# Tuning a nanobody against ribonuclease VapC

The target, ribonuclease VapC from bacteria, offers this nanobody a chemically mixed site. Helices and loops place hydrophobic side chains beside acids, bases and exposed backbone groups, so a binder has to cover the greasy parts while finding partners for any polar atoms it takes out of water. All structures and outcomes here are computed, with binding estimated from a model's assessment of the interface rather than measured.

Target sequence: MNIILLDTNIVSFLYKGDSRAKQYASYLQGQRLAISFMTVAELYQWAAVRRWGAGRKKQLEESLKANYIILAFNIELCQIWREIRAVRRARGKPISPQDAWIAATALQYKLPLVTHNPADFEDIQNLEVITAVS

Starting nanobody: QLQLVESGGGLVQAGGSMRLSCAASGSIDGYVMGWHRQAPGKQRELVAAIGLDGINYDDSVKGRFTISRDNTKNTVYLQMNSLKVEDTAVYYCARSKVFYLKPDYWGQGTQVTVSS

The two are predicted to dock like this:
Amino acid sequence: MNIILLDTNIVSFLYKGDSRAKQYASYLQGQRLAISFMTVAELYQWAAVRRWGAGRKKQLEESLKANYIILAFNIELCQIWREIRAVRRARGKPISPQDAWIAATALQYKLPLVTHNPADFEDIQNLEVITAVS
Amino acid sequence: QLQLVESGGGLVQAGGSMRLSCAASGSIDGYVMGWHRQAPGKQRELVAAIGLDGINYDDSVKGRFTISRDNTKNTVYLQMNSLKVEDTAVYYCARSKVFYLKPDYWGQGTQVTVSS
């Protein structure tokens, strides 16, 4: 049983029952699923923007705790994050701070990253990307 | 070990209604709960599923069946209206971590028989 890291869009598809999630079922089945602290933050941002009540926010918390290994930040992660962003800026293809945290988490823990937006993670050395997008 | 116990099945005339219940022995908060069915000689198929943010129905039951849940009672319901003979099957309650992944727990099933 291997550990794989999910990008925020994959987690969102799985919670919403979005049909795009079907394409990832074979990648995910039988694996231990991990998410970055940044994915947790982005999901809570979605809940806040949608003005979810306390009950629904509690359901999200319980689901995240039950379903995922949540990988916290640390000092080394910050260094990886900055290097990713510096390289991408130098190549004229800046990466969002949020995606850089997710990519840095995958690199620090040496995990493959499952994403529906593989273009966002191009040109990141040593990052294994798994996607259903061609 | 989570246990799921279905109830409410039986014999019903076509056009009739029936409500299935699934009582869980533990919390279902944050999980996808689903109803599957298996007709004689056919594979088990998903009928309806309810998650944190969404509800999915098989096309054959849309508009006729309604899934709901009560997390405080750890219970899932399937309201079946306008029943047809082809709805005859054993109905199973199931728990999954997220949509589209295989369930990690199944109930024993309850028979629903729709007579013409």
């Amino acid at each position: 049983m291997n550990i794989i890291l999910l990008d925020t869009n994959i987690v969102s598809f799985l919670y919403k029952g979005d049909s795009r999630a079907k394409q990832y079922a074979s990648y995910l089945q039988g694996q231990r699923l991990a998410i970055s602290f940044m994915t947790v933050a982005e999901l809570y941002q979605w809940a806040a923007v949608r003005r979810w009540g306390a009950g629904r926010k509690k359901q999200l918390e319980e689901s995240l705790k039950a379903n995922y290994i949540i990988l916290a930040f640390n000092i080394e992660l910050c260094q990886i994050w900055r290097e990713i962003r510096a390289v991408r800026r130098a190549r004229g293809k800046p990466i969002s701070p949020q995606d850089a945290w997710i990519a840095a988490t995958a690199l620090q823990y040496k995990l493959p990253l499952v994403t529906h937006n593989p273009a966002d993670f191009e040109d990141i050395q040593n990052l294994e990307v798994i996607t259903a997008v061609s | 070990q989570l246990q799921l116990v279905e109830s409410g099945g039986g014999l019903v005339q076509a056009g009739g209604s029936m409500r299935l219940s699934c009582a869980a022995s533990g919390s279902i908060d944050g999980y996808v709960m689903g109803w599957h069915r298996q007709a004689p000689g056919k594979q088990r198929e998903l009928v309806a599923a309810i998650g944190l943010d969404g509800i999915n129905y098989d096309d054959s039951v849309k508009g006729r069946f309604t899934i709901s849940r009560d997390n405080t009672k750890n219970t899932v319901y399937l309201q079946m209206n306008s029943l047809k003979v082809e709805d005859t099957a054993v109905y199973y309650c199931a728990r999954s971590k997220v949509f589209y992944l295989k369930p990690d727990y199944w109930g024993q099933g309850t028979q629903v028989t729709v007579s013409s």

Residues are numbered sequentially along each chain, not by an antibody scheme. Each variant is made from, and compared with, the parent sequence, meaning the best design so far.

## CDR3 and CDR2 around target Y15

The first mutation, F99Y, adds a hydroxyl to a CDR3 ring that lies against target L14, Y15, K16 and G17, while its backbone hydrogen-bonds to that of L14. The variant comes out behind in the prediction. Y99 keeps the backbone bond, but now rests on target L14 and A21, and the nanobody shifts, with binder Y100 losing its hold on target G17. The hydroxyl probably does not fit where the plain ring sits.

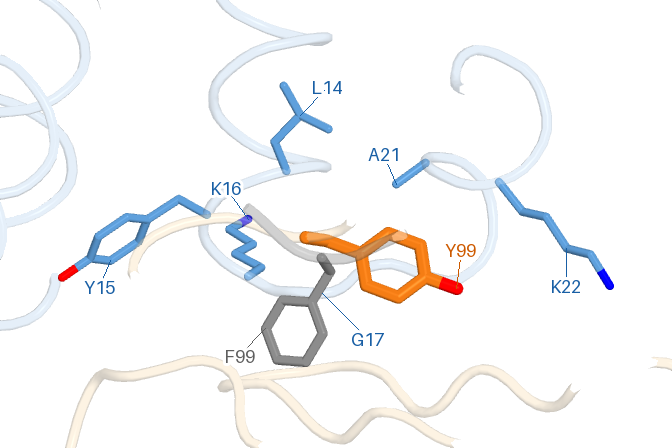
F99Y beside target L14 to G17 and A21, with the old side chain gray, the new one orange and target residues blue. Only one of the repeated predictions is pictured each time, with dashes for its possible hydrogen bonds; the text follows the consensus of the predictions, so the two can differ.

In CDR2, G54V puts a branched side chain on a glycine that only grazes target K16. The modelled interaction gets weaker. V54 does settle against K16, but binder F99 loses both its contact with that lysine and its backbone bond to target L14. The new contact seems to displace more valuable ones.

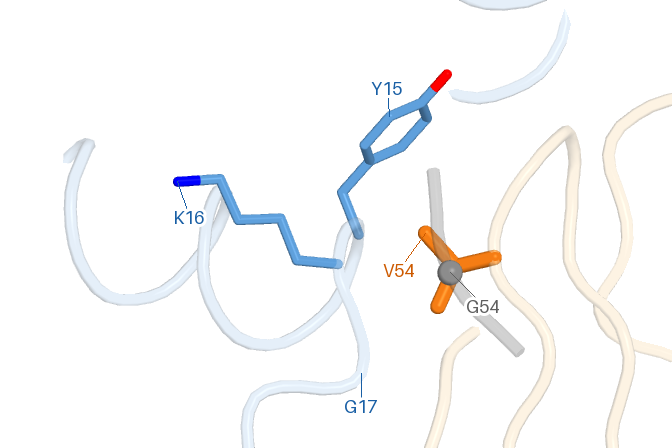
G54V near target Y15, K16 and G17.

K97G and V98T come together in CDR3, where K97 touches target N67 and bonds to it through the backbone, and V98 sits against target L14 and Y15. This variant falls far behind in the prediction, and no reliable binding arrangement emerges. Glycine may loosen the loop, and threonine brings a hydroxyl to a hydrophobic contact, but their effects cannot be separated.

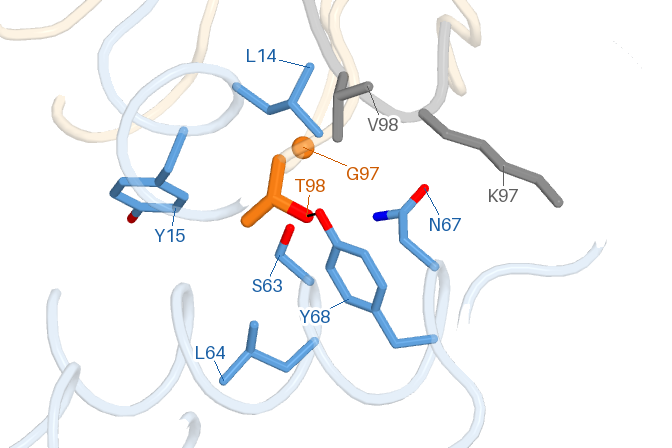
K97G and V98T with target L14, Y15, S63 and N67.

L52P replaces a CDR2 leucine that reaches target Y15, Q59 and L60. The modelled interaction gets stronger, and P52 enters the parent sequence. Proline touches only Y15, but binder D53 now also meets that tyrosine, and binder V98 reaches target N67. By restricting the backbone, proline may hold CDR2 in a shape that places its neighbours well.

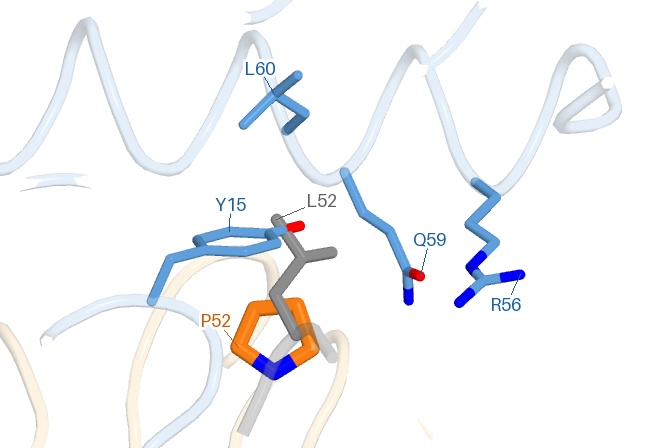
L52P among target Y15, R56, Q59 and L60.

## Along target L14 to K22, and across to N67

Binder Y100 lies over target G17, D18, A21 and K22 and hydrogen-bonds to the backbone of G17 and D18. With Y100L, the modelled interaction becomes much weaker, and the nanobody cannot be placed with confidence. Leucine is hydrophobic but has neither a flat ring nor a hydroxyl, which suggests that greasiness alone is insufficient here.

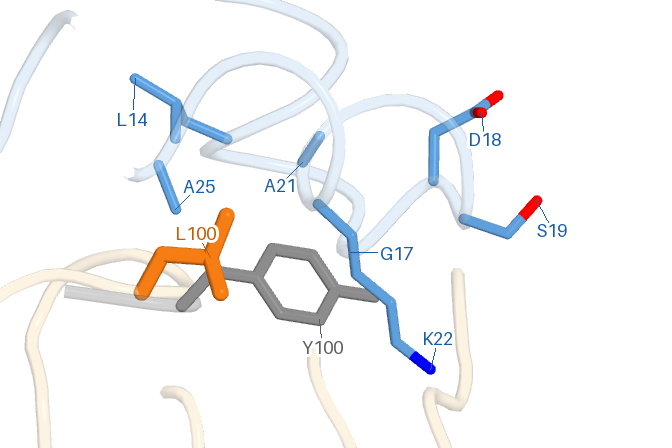
Y100L with target G17, D18, A21 and K22.

P52I exchanges the proline resting on target Y15 for a branched residue. The variant comes out far behind in the prediction, although I52 keeps Y15 and adds target Q59. The contacts do not explain the loss; the backbone shape that proline imposes may matter more than side-chain reach.

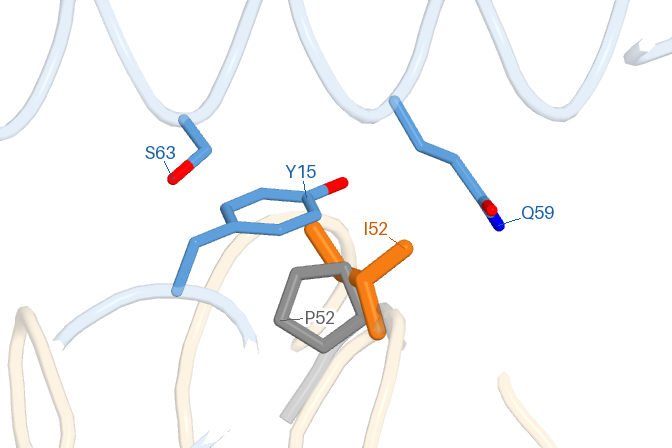
P52I next to target Y15, Q59 and S63.

F99Q swaps the ring covering target L14 through G17 for a flexible amide. The prediction puts this variant far behind its parent, with no dependable placement on the target. Glutamine could in principle make the same backbone bond, so the missing nonpolar ring is the likelier cause.

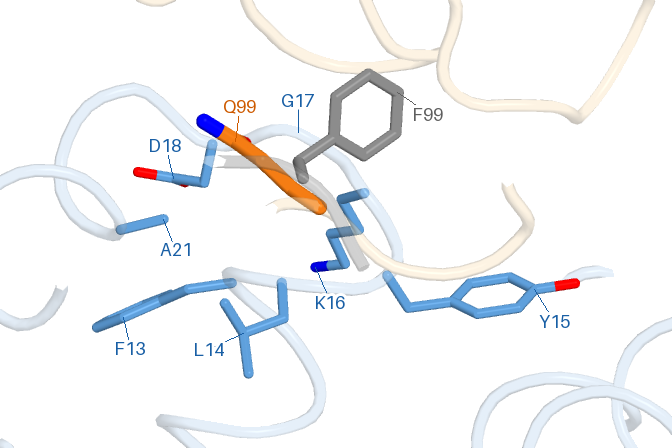
F99Q alongside target L14, Y15, K16 and G17.

K97N shortens the lysine that leans on target N67 and bonds to it through the backbone. The modelled interaction weakens sharply. N97 touches target S63 instead, the nanobody moves, and binder G30, Y31 and D53 lose contacts with target S63, A66 and Y15, respectively. Lysine's long side chain may help set the position of the whole binder.

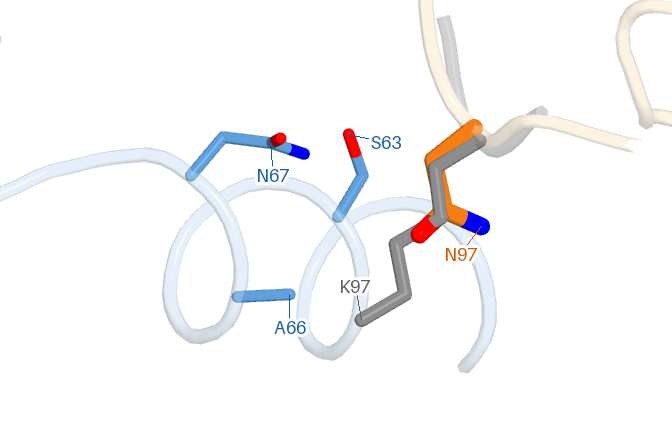
K97N near target S63, A66 and N67, with the old binder laid onto the new pose.

Y100D places a short acid where tyrosine spans target G17, D18, A21 and K22. This variant lands far behind in the prediction, and its binding geometry is uncertain. Aspartate gives up the ring's broad surface, and its charge may also be unwelcome beside target D18.

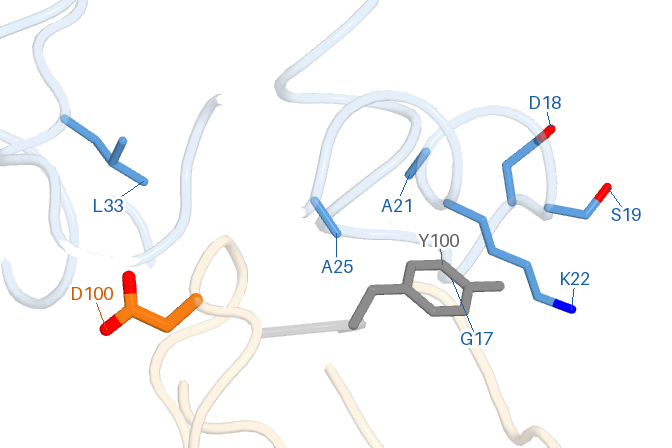
Y100D near target G17, D18, A21 and K22, with the variant laid onto the earlier design's pose.

## The target's G17 loop and the helix beyond it

N56S trims a CDR2 asparagine that hydrogen-bonds to the backbone of target G17. The result is a weaker modelled interaction. S56 makes no lasting contact, binder Y100 no longer rests on target D18, and binder G30 loses its bond to target S63. Serine is polar too, but is probably too short to bridge the gap.

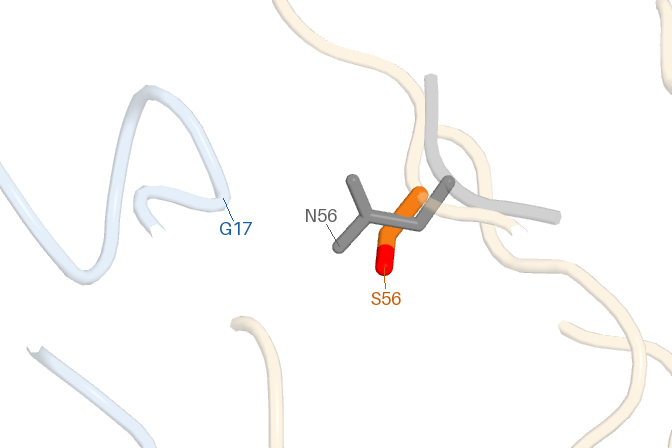
N56S and target G17.

Y100F removes only the hydroxyl from the tyrosine that bonds to the backbone of target G17 and D18. The variant comes out behind in the prediction. F100 still covers target G17, D18, A21 and K22, but the hydrogen bonds go, as do the links from binder G30 and Y31 to target S63 and A66. The loss is smaller than with leucine or aspartate, suggesting that ring and hydroxyl each contribute.

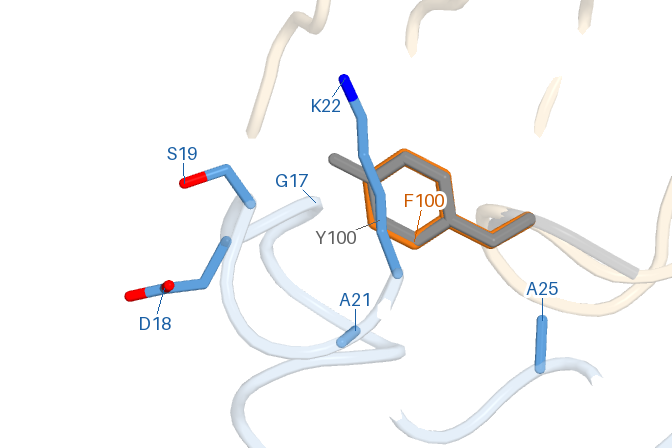
Y100F against target G17, D18, A21 and K22.

Next door, binder L101 touches target A25 and L28, and L101I moves its branch point closer to the backbone. The modelled interaction gets weaker. I101 retains L28 but loses A25, so shape appears to matter even when size and hydrophobicity are conserved.

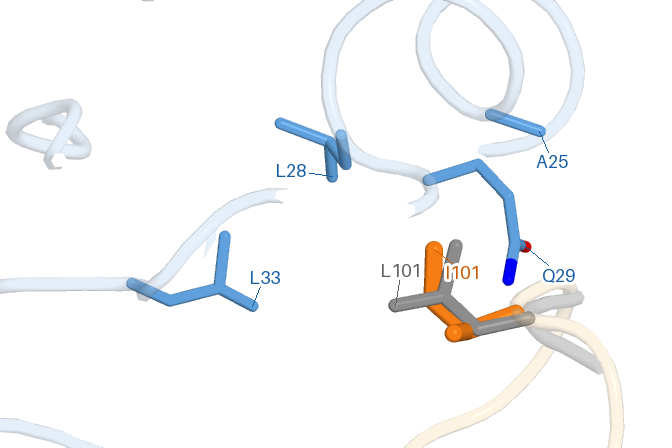
L101I with target A25, L28, Q29 and L33.

## CDR1 at the target's E62 helix, and CDR3 at its G17 loop

G30Y enlarges a CDR1 glycine whose backbone bonds to target S63 and N67, and it is paired with F99Q at the ring over target L14 through G17. Together they come out far behind in the prediction, leaving no trustworthy structure of the complex. F99Q alone already causes a large loss, so this variant says little about tyrosine at position 30.

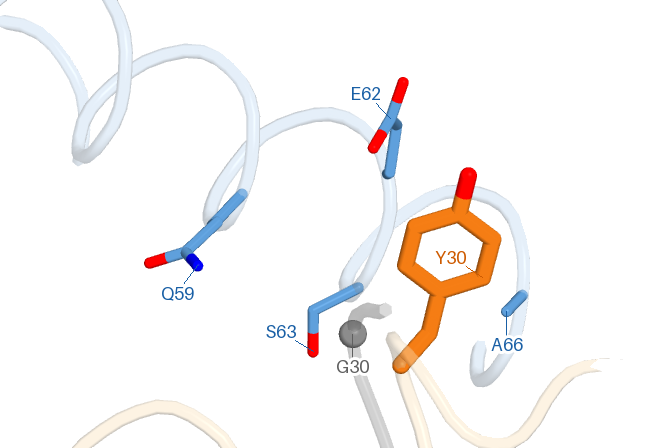
G30Y near target Q59, E62, S63 and A66.

Y100N substitutes a small amide for the tyrosine that covers and bonds to target G17 and D18. The modelled interaction gets much weaker, and the nanobody finds no well-defined position. Asparagine can donate hydrogen bonds, but it probably lacks the reach and flat surface that tyrosine supplies.

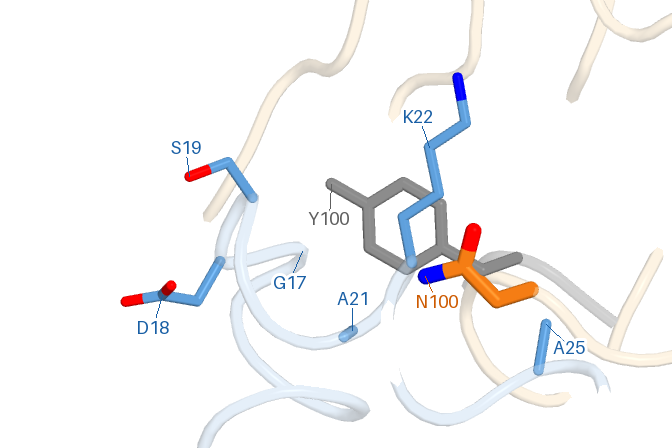
Y100N beside target G17, D18, A21 and K22.

D29S changes a CDR1 aspartate that has no stable contact with the target. This variant comes out ahead in the prediction and becomes the parent sequence. S29 hydrogen-bonds to target E62. The gain may reflect both that bond and the removal of a negative charge near the glutamate, showing why a residue without contacts can still matter.

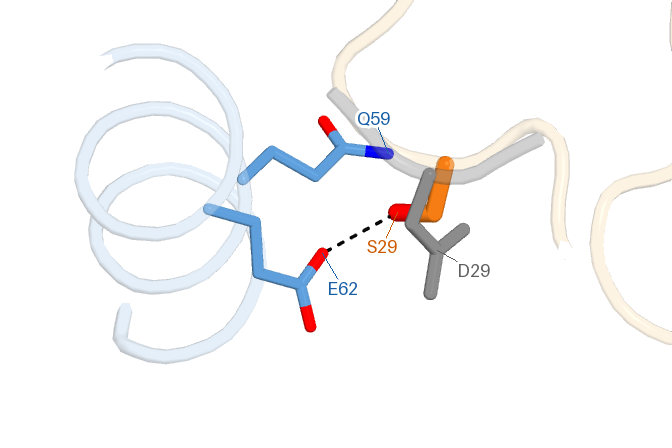
D29S with target Q59 and E62.

S29R and Y31F alter the serine bonded to target E62 and the tyrosine lying on target A66. The modelled interaction gets stronger, and both mutations are kept. R29 lies against E62 and forms a salt bridge with it, while F31 touches target N67 as well as A66. Charge pairing fits the trend from aspartate to serine to arginine, but the ring change could also account for the gain, and neither mutation is tested alone.

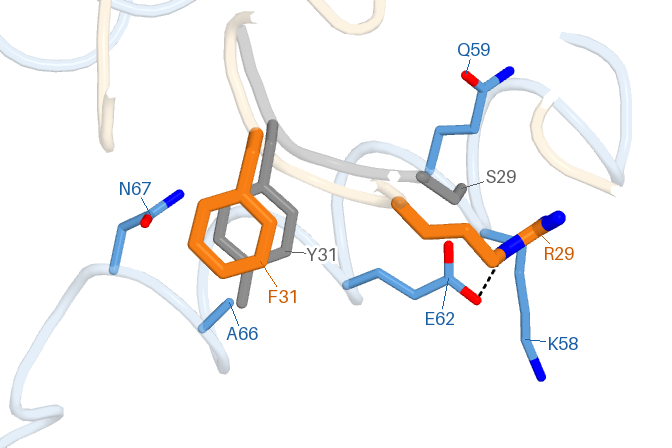
S29R and Y31F with target E62, A66 and N67.

## The whole interface

The best design carries D29R, Y31F and L52P relative to the start, and comes out far ahead of it in the prediction, with a confidently modelled interface.

Final nanobody: QLQLVESGGGLVQAGGSMRLSCAASGSIRGFVMGWHRQAPGKQRELVAAIGPDGINYDDSVKGRFTISRDNTKNTVYLQMNSLKVEDTAVYYCARSKVFYLKPDYWGQGTQVTVSS

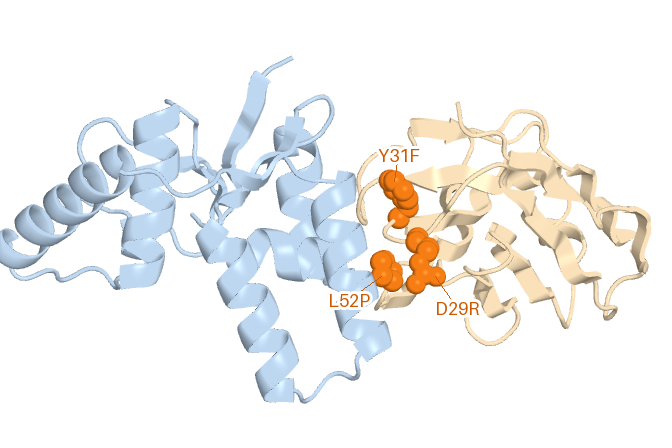
The whole final complex, with the target pale blue, the binder pale orange and side chains that differ from the start as orange spheres.

## What VapC wants from a binder

The predictions favor a closely fitted CDR3: phenylalanine at 99 over target L14 to G17, tyrosine at 100 to both cover and hydrogen-bond the target's G17 loop, and leucine at 101 against target A25 and L28. Lysine is preferred at 97, beside target N67. Binder V98 adds hydrophobic contact with target L14, though its own contribution is not isolated.

In CDR2, they favor proline at 52 against target Y15, glycine over valine at 54, and asparagine at 56 to reach the target backbone. Binder D53, never varied, forms salt bridges with target K16 and R56. In CDR1, the favored combination is arginine at 29 facing target E62 and phenylalanine at 31 on target A66 and N67, with the G30 backbone bonding to the target between them.

The predictions argue against an acid at 29, non-aromatic replacements at 99 or 100, and shorter side chains at 56 or 97. Even conservative swaps at 99 to 101 weaken the modelled interaction, and added contact at 52 or 54 is no assurance of a gain.